# Mutating a nanobody against dTDP-4-dehydrorhamnose 3,5-epimerase

Target, a bacterial dTDP-4-dehydrorhamnose 3,5-epimerase: MEFLPTKLSGCSLIRMQPVGDSRGYFVRTFCAREFSEHGIEPHLAQASYSFNARRGTLRGLHFQAAPAMEDKLVRCIRGAIFDVMVDIRPGSPTFGDWVGYELSDSNHLQLHSVRGFAHGFQALTDDCIVAYHIAQFYEADKSAGIRWDDPDIGVEWPLEPTDQSPRDLQLPLLKDIDQERLMPY

Starting nanobody, numbered sequentially along the chain: QVQLQESGGGLVQAGGSLRLSCAASGRTDSLSLMGWFRQAPGKEREFVAAITSTLKLTKYVDSVKGRFTISRDNSKNTVYLEMNSLKPEDTAVYYCGAAIGGFITSTSPKYFDYWGQGTQVTVSS

Predicted starting complex, target first:
Amino acid sequence: MEFLPTKLSGCSLIRMQPVGDSRGYFVRTFCAREFSEHGIEPHLAQASYSFNARRGTLRGLHFQAAPAMEDKLVRCIRGAIFDVMVDIRPGSPTFGDWVGYELSDSNHLQLHSVRGFAHGFQALTDDCIVAYHIAQFYEADKSAGIRWDDPDIGVEWPLEPTDQSPRDLQLPLLKDIDQERLMPY
Amino acid sequence: QVQLQESGGGLVQAGGSLRLSCAASGRTDSLSLMGWFRQAPGKEREFVAAITSTLKLTKYVDSVKGRFTISRDNSKNTVYLEMNSLKPEDTAVYYCGAAIGGFITSTSPKYFDYWGQGTQVTVSS
């Protein structure tokens, strides 16, 4: 795998290496040794996937409050998504900054963040399946988020949202989040 | 491990048209954003147009809107720039750029991972 730094320290774009023959290809999506060698948490607490029926479906921006912060690896296994990480570590030189990448079932990219980021995505195609490897257990009382359209973050979403949860529409602006819930830089 | 090869530059009279092509070779599966920049003598490299792989979303600098059209053929790993109604101020070296996982919001040169060698476009008055 190739580990590419982003403009956000602690957020990495990972380019997977397909190995092919006449049957198709094999792609390794996780390697504890390679992750450790690049300073990425090699432990997995929970692995999940989501099904996203409509183009324009938007999930996020999500994080877990301190002390249950998440290191997160994201892959699109069917279709394509615009995947976003936002630096929410108080004191970071990039606090409130974001990166966004196209991840697809054919471009062999994954996006990883250390803890202290918020995550969201928008489906670029119908019937998207997004896979997650997370180095923290889900804790319902620590589940938190930020408005997808927070004007101080300024994420440039590619489409008009077609589906969002009621919870996501009620999330606070970054300026209104109690900083004790955030992981310091 | 990616090469970008531009073609289609040349000399044209004002009001004329040119079509630029950029063929990508090597590891092209992750080139989500491809586009064109230009550089006139003594100026910084300027964004012209870009196109995404999946949605084929496009972005143009204001000075070329309505005159230039970017398109992309993913099966050939090639991006095209159709330049119509050319003006003397369009004279520049045109560079093809590509960004790994890039999206239309990333139009600064610093977000592009690969560059072609450039092709000269000269528009005479």
């Amino acid at each position: 795998m190739e580990f590419l730094p982003t403009k956000l320290s602690g957020c990495s774009l990972i380019r997977m290496q397909p190995v092919g023959d006449s049957r198709g290809y094999f792609v390794r999506t996780f390697c504890a040794r390679e992750f450790s060698e690049h300073g990425i948490e090699p432990h997995l607490a929970q692995a999940s996937y989501s099904f996203n029926a409509r183009r324009g479906t938007l999930r996020g921006l999500h994080f877990q409050a301190a002390p249950a912060m998440e290191d997160k690896l994201v892959r699109c296994i069917r279709g394509a998504i615009f995947d976003v990480m936002v630096d929410i570590r108080p004191g970071s030189p990039t606090f409130g900054d974001w990166v966004g990448y196209e991840l697809s079932d054919s471009n062999h990219l994954q996006l990883h963040s250390v803890r202290g980021f918020a995550h969201g995505f928008q489906a670029l195609t119908d019937d998207c399946i997004v896979a997650y490897h997370i180095a923290q257990f889900y804790e319902a009382d620590k589940s938190a988020g930020i408005r997808w359209d927070d004007p101080d973050i300024g994420v440039e979403w590619p489409l008009e949202p077609t589906d969002q949860s009621p919870r996501d529409l009620q999330l606070p602006l970054l300026k209104d989040i109690d900083q004790e819930r955030l992981m310091p830089y | 491990q990616v090469q970008l090869q531009e073609s289609g530059g040349g000399l044209v009279q004002a009001g004329g048209s040119l079509r630029l092509s950029c063929a990508a070779s090597g590891r092209t599966d992750s080139l989500s954003l491809m586009g064109w920049f230009r550089q006139a003598p003594g100026k910084e490299r300027e964004f012209v147009a870009a196109i995404t792989s999946t949605l084929k979303l496009t972005k143009y600098v204001d000075s070329v809107k309505g005159r230039f059209t970017i398109s992309r053929d993913n099966s050939k790993n090639t991006v095209y720039l159709e330049m119509n109604s050319l003006k003397p101020e369009d004279t520049a070296v045109y560079y093809c750029g590509a960004a790994i996982g890039g999206f239309i919001t990333s139009t600064s040169p610093k977000y592009f991972d690969y560059w072609g060698q450039g092709t000269q476009v000269t528009v005479s008055s």

All structures and outcomes here are model predictions, untested by experiment.

## Mutant 1

Label nanobody mutant L55→V + S106→N as gain, loss or neutral for binding.

Prediction: Gain. In CDR2, the shorter V55 keeps target L124 but loses L159, while position 106 in CDR3 makes no stable contact either way. Nanobody S30 gains a hydrogen bond to the target's N107 backbone, and nanobody T105 leaves target W98. These shifts do not readily explain the gain. This becomes the working design.

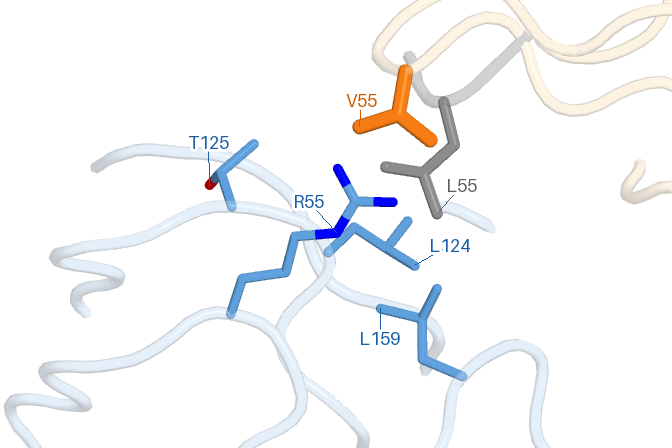
L55→V near target L124 and L159, with the old side chain gray, the new one orange and target residues blue. Only one of the repeated predictions is pictured each time, with dashes for its possible hydrogen bonds; the text counts only contacts that most of the models share.

## Mutant 2

Does F103→H + T105→K, both in CDR3, raise affinity?

Prediction: No, it lowers affinity. F103 lies against target F82, E102, L124 and P158; the more polar histidine retains only F82. K105 keeps target E156 but loses F82. Reduced hydrophobic packing is a plausible cause. The working design stays.

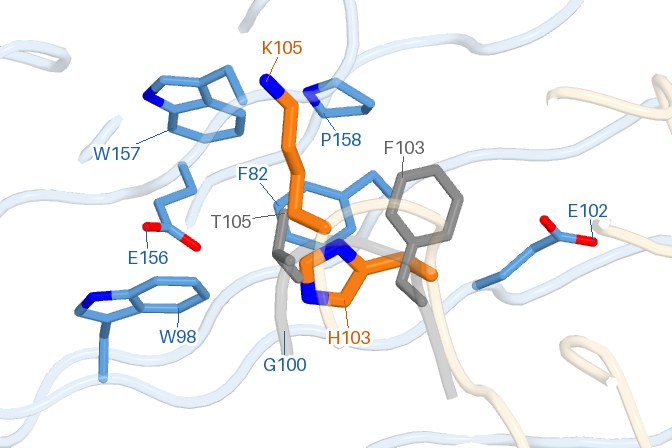
F103→H + T105→K near target F82, E102, E156 and P158.

## Mutant 3

Quick check on D29→T + S30→T in CDR1: gain, loss or wash?

Prediction: A large loss. D29's hydrogen bond to target H108 disappears. T30 rests against target R15 and L109 but lacks serine's bond to the N107 backbone, and nanobody R27 loses its bond to target Q17. This loop seems to depend on precisely placed polar groups.

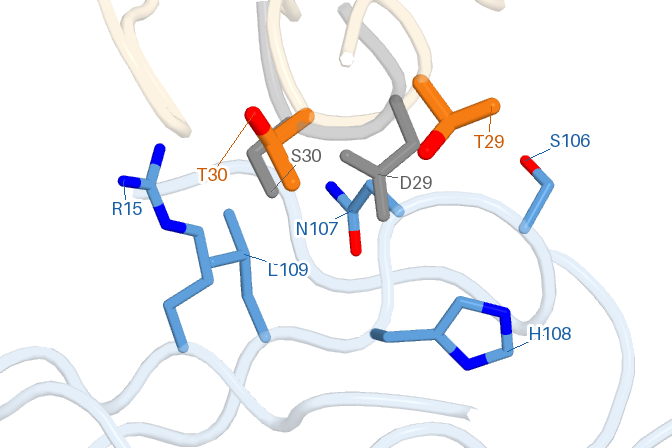
D29→T + S30→T near target R15, N107, H108 and L109.

## Mutant 4

Would you expect G101→L + T105→Y in CDR3 to keep, gain or lose binding?

Prediction: Likely to lose heavily. No reliable binding pose emerges, so the new contacts are unknown. In the working design, G101 forms a backbone-to-backbone hydrogen bond with E102 on a target strand. So close an approach may leave no room for leucine, though the tyrosine could also contribute.

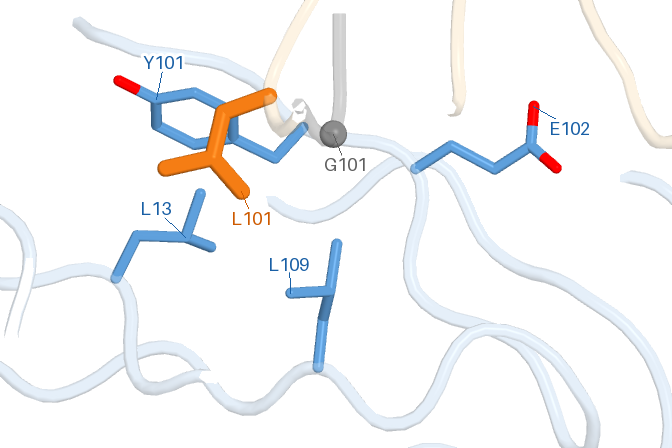
G101→L, overlaid on the earlier pose, near target L13, Y101, E102 and L109.

## Mutant 5

Rank T105→Y + Y111→D, both in CDR3, against the working design: which binds more strongly?

Prediction: The mutant appears stronger. T105 touches target F82 and E156. Tyrosine instead lies against F82, W98 and G100 and hydrogen-bonds to the G100 backbone, a good match for an aromatic patch with a polar foothold. Y111 only grazes target K7, and D111 has no stable contact, so Y105 is the likelier, though unproven, contributor. Both mutations carry forward. Tyrosine's fit here also points to L101 as the trouble in mutant 4.

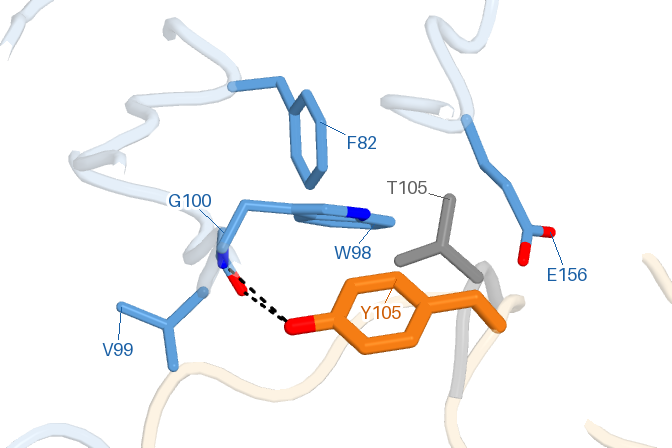
T105→Y near target F82, W98, G100 and E156.

## Mutant 6

Label S30→R in CDR1 + L57→Y in CDR2 as gain, loss or neutral for binding.

Prediction: A large loss. The model cannot place this mutant confidently. S30 sits against target R15 and L109 and bonds to the N107 backbone, so arginine may bring both crowding and charge repulsion. L57 only brushes target R55 and P158, and the effect of replacing it cannot be separated.

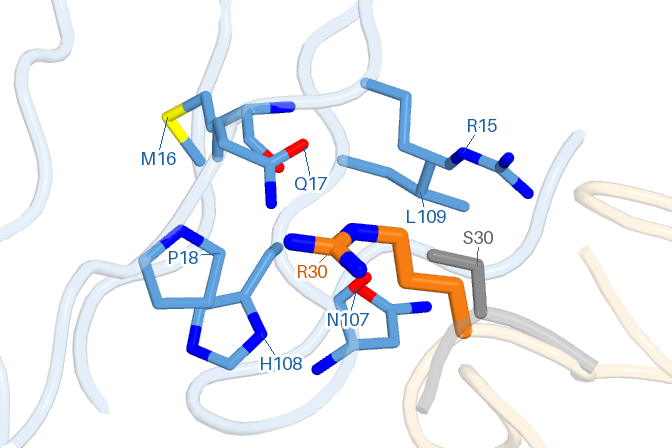
S30→R, overlaid on the earlier pose, near target R15, N107 and L109.

## Mutant 7

Does V55→G in CDR2 + G101→I in CDR3 raise affinity?

Prediction: No, it lowers affinity sharply. There is no dependable pose. Glycine at 55 removes the side chain that touches target L124, while isoleucine at 101 adds branched bulk where the backbone meets target E102. Either could be responsible.

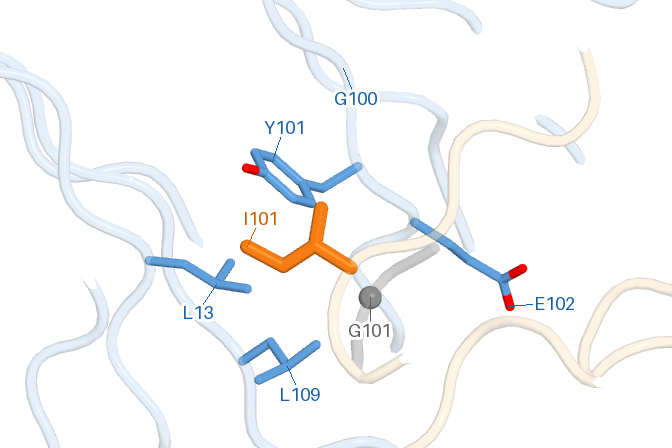
G101→I, overlaid on the earlier pose, near target L13, Y101, E102 and L109.

## Mutant 8

Quick check on S53→K + V55→I in CDR2: gain, loss or wash?

Prediction: Gain. I55 reaches both L124 and L159 on the target, where valine reaches only L124. K53 gives up serine's hydrogen bond to target E102 and hardly contacts it, and nanobody S30 loses its bond to the target's N107 backbone. Added packing or long-range attraction between lysine and glutamate may compensate. This becomes the working design.

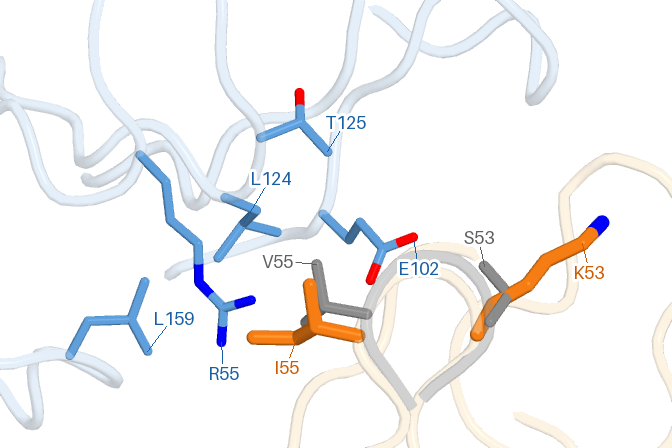
S53→K + V55→I near target E102, L124 and L159.

## Mutant 9

Would you expect S30→N in CDR1 + Y105→F in CDR3 to keep, gain or lose binding?

Prediction: Likely to lose binding. N30 preserves serine's contacts with target R15 and L109 and adds N107, but nanobody S32 loses its hydrogen bond to N107. F105 keeps the aromatic packing and adds target E156, yet lacks tyrosine's hydroxyl and the bond to the G100 backbone. Either missing bond could matter.

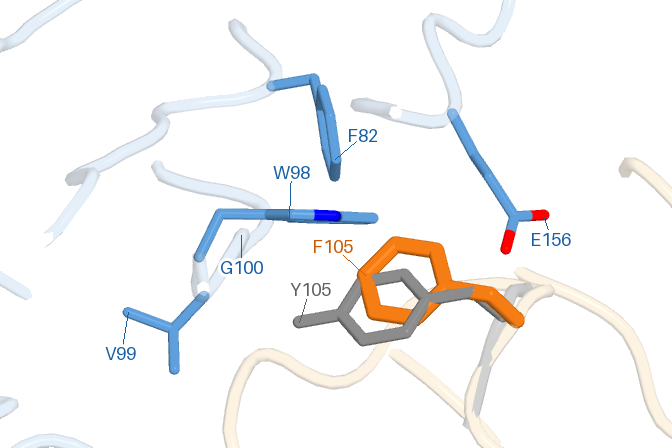
Y105→F near target F82, W98, G100 and E156.

## Mutant 10

Rank F103→L + Y114→W, both in CDR3, against the working design: which binds more strongly?

Prediction: The working design, by far. L103 keeps target F82 but trades E102, L124 and P158 for G100 and Y101. W114 loses tyrosine's hydrogen bond to target R15. Nanobody G101 and Y105 also lose their bonds to the target backbone, suggesting that the loop sits differently.

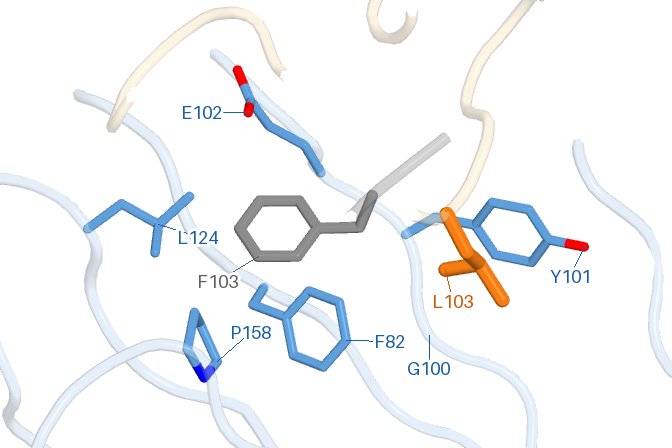
F103→L near target F82, G100, Y101, L124 and P158.

## Mutant 11

Label G101→P + Y105→F in CDR3 as gain, loss or neutral for binding.

Prediction: A large loss. Proline, which has no backbone NH, touches target Y101 and loses the bond to E102. F105 loses target G100. A new salt bridge from nanobody D29 to target R15 does not compensate. Y105→F accompanies a smaller loss in mutant 9, which casts suspicion on proline.

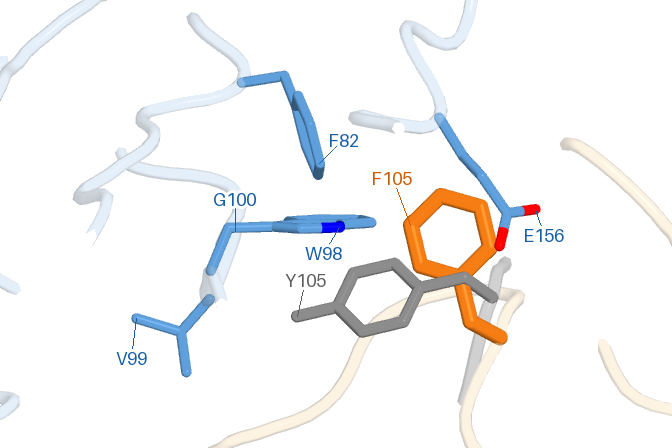
Y105→F near target F82, W98, G100 and E156.

## Mutant 12

Does G101→R + Y114→G in CDR3 raise affinity?

Prediction: No, affinity falls steeply. R101 reaches target L4, L13 and the P5 backbone, but the backbone bond to E102 is gone. G114 loses the bond to target R15. Nanobody S32 and F103 also lose contacts, so the new interactions seem to come at the cost of the original fit.

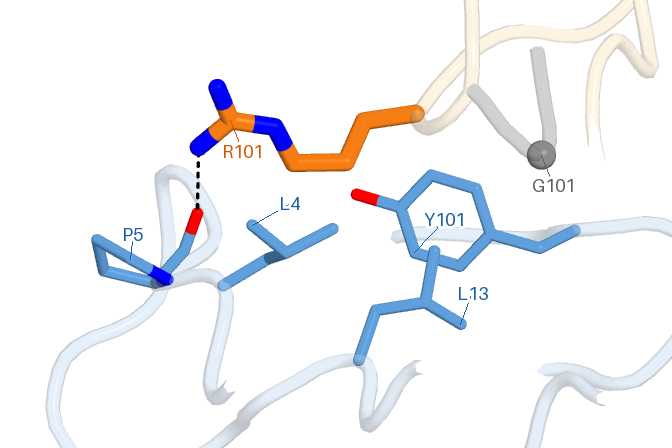
G101→R near target L4, P5 and L13, with the earlier nanobody overlaid on the new pose.

## Mutant 13

Quick check on G101→S + Y105→W in CDR3: gain, loss or wash?

Prediction: A large loss. Even the small serine loses the backbone bond to target E102, touching Y101 instead. W105 contacts target F82, W98 and E156 but not G100. The resemblance to mutant 11 suggests that position 101 has little room for any side chain, though tryptophan may share the blame.

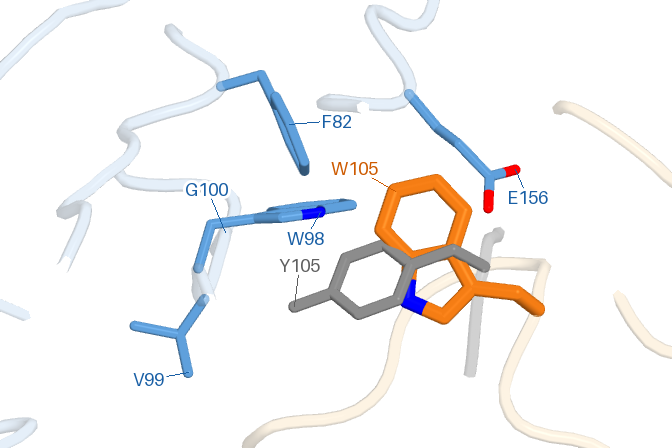
Y105→W near target F82, W98, G100 and E156.

## Mutant 14

Would you expect I100→R + G101→D in CDR3 to keep, gain or lose binding?

Prediction: Likely to lose heavily. No trustworthy pose is found. I100 lies against target L4, R15 and L109, where arginine would put positive charge beside two leucines and another arginine. D101 would add a negative side chain near target E102. Both look poorly matched.

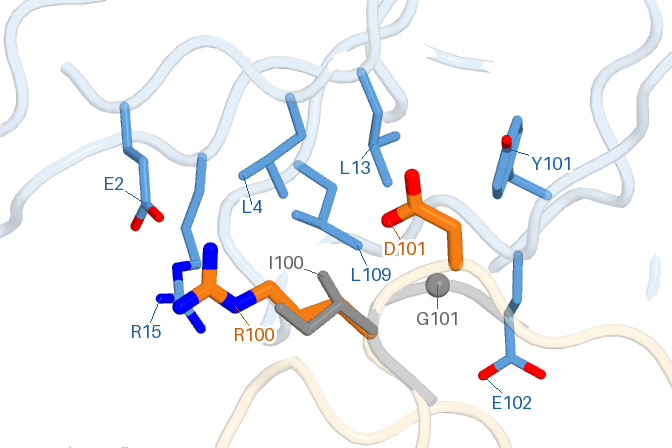
I100→R + G101→D, overlaid on the earlier pose, near target L4, R15, E102 and L109.

## Mutant 15

Rank S32→D in CDR1 + F103→S in CDR3 against the working design: which binds more strongly?

Prediction: The working design, by a wide margin. D32 keeps serine's hydrogen bond to target N107 but puts like charge beside E102. S103 gives up all the ring's packing and merely skims target G100. Nanobody G101 and Y105 lose their bonds to the target backbone. Repulsion and lost packing may both contribute.

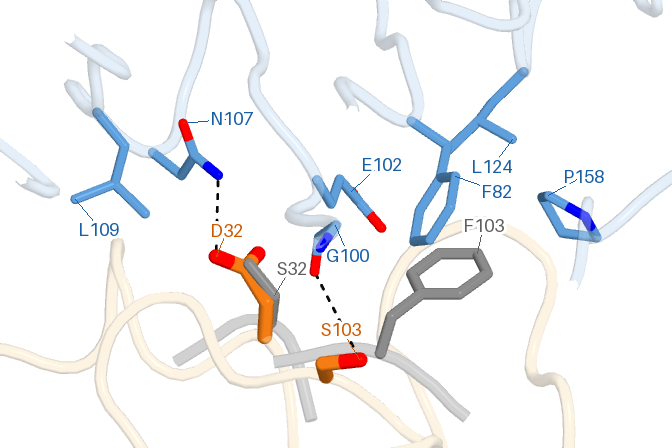
S32→D + F103→S near target F82, E102, N107 and L124.

## Mutant 16

Label L57→F in CDR2 + Y105→T in CDR3 as gain, loss or neutral for binding.

Prediction: Loss. F57 adds target L124 and L159 to leucine's P158 contact. T105, however, touches only target W98 and E156, losing F82 and the G100 bond. Removing tyrosine probably outweighs any benefit at 57.

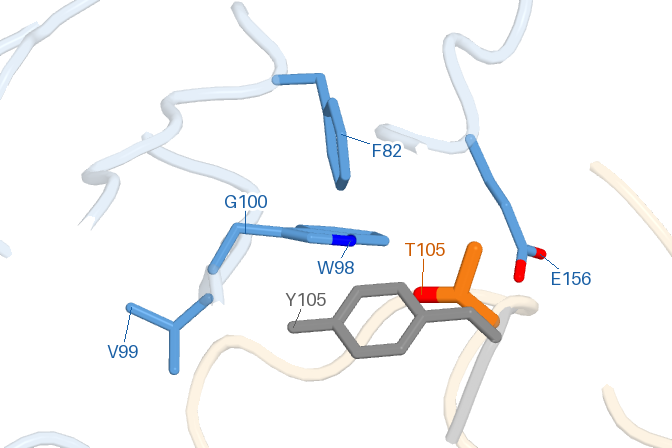
Y105→T near target F82, W98, G100 and E156.

## Mutant 17

Does R27→V in CDR1 + Y105→L in CDR3 raise affinity?

Prediction: No, it lowers affinity greatly. Despite lying near the like-charged target R15, R27 packs against it and hydrogen-bonds to Q17 and the M16 backbone. Valine makes no lasting contact. L105 touches target W98 and E156 but loses F82 and G100. Both losses plausibly count.

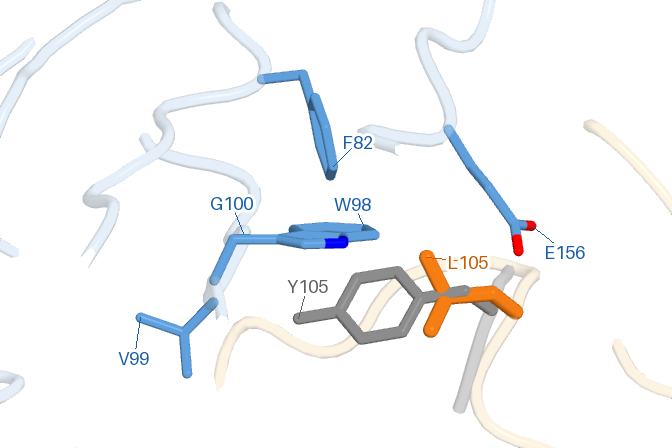
Y105→L near target F82, W98, G100 and E156.

## What the target wants

Mutant 8 is the best design, predicted to bind far better than the start, with a confidently modelled interface. It carries S53→K + L55→I + T105→Y + S106→N + Y111→D.

Final sequence: QVQLQESGGGLVQAGGSLRLSCAASGRTDSLSLMGWFRQAPGKEREFVAAITKTIKLTKYVDSVKGRFTISRDNSKNTVYLEMNSLKPEDTAVYYCGAAIGGFIYNTSPKDFDYWGQGTQVTVSS

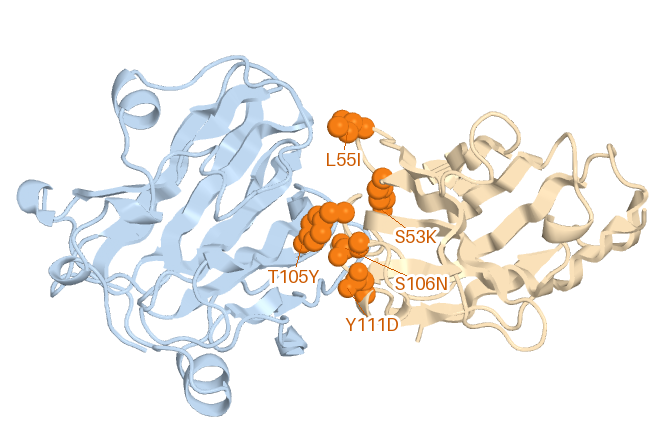
The final complex, with the target pale blue, the nanobody pale orange and side chains that differ from the start as orange spheres.

Because the mutations come in pairs, individual preferences are inferences. In CDR3, the predictions favor glycine at 101, pairing with the target's E102 backbone; all six replacements occur in mutants that fare far worse. They favor phenylalanine at 103 against target F82, L124 and P158, and tyrosine at 105 for both packing on F82 and W98 and bonding to G100. Hydrophobic I100 suits target L4 and L109, while Y114 supplies a hydrogen bond to R15.

In CDR2, the predictions favor an aliphatic side chain at 55 against target L124, with isoleucine also reaching L159. In CDR1, they favor keeping polar R27, D29, S30 and S32, which bond to target Q17, H108, R15 and N107, respectively. They argue against bulk at nanobody 30, negative charge near target E102, positive charge at nanobody 100, and new contacts that cost the backbone pairing at 101.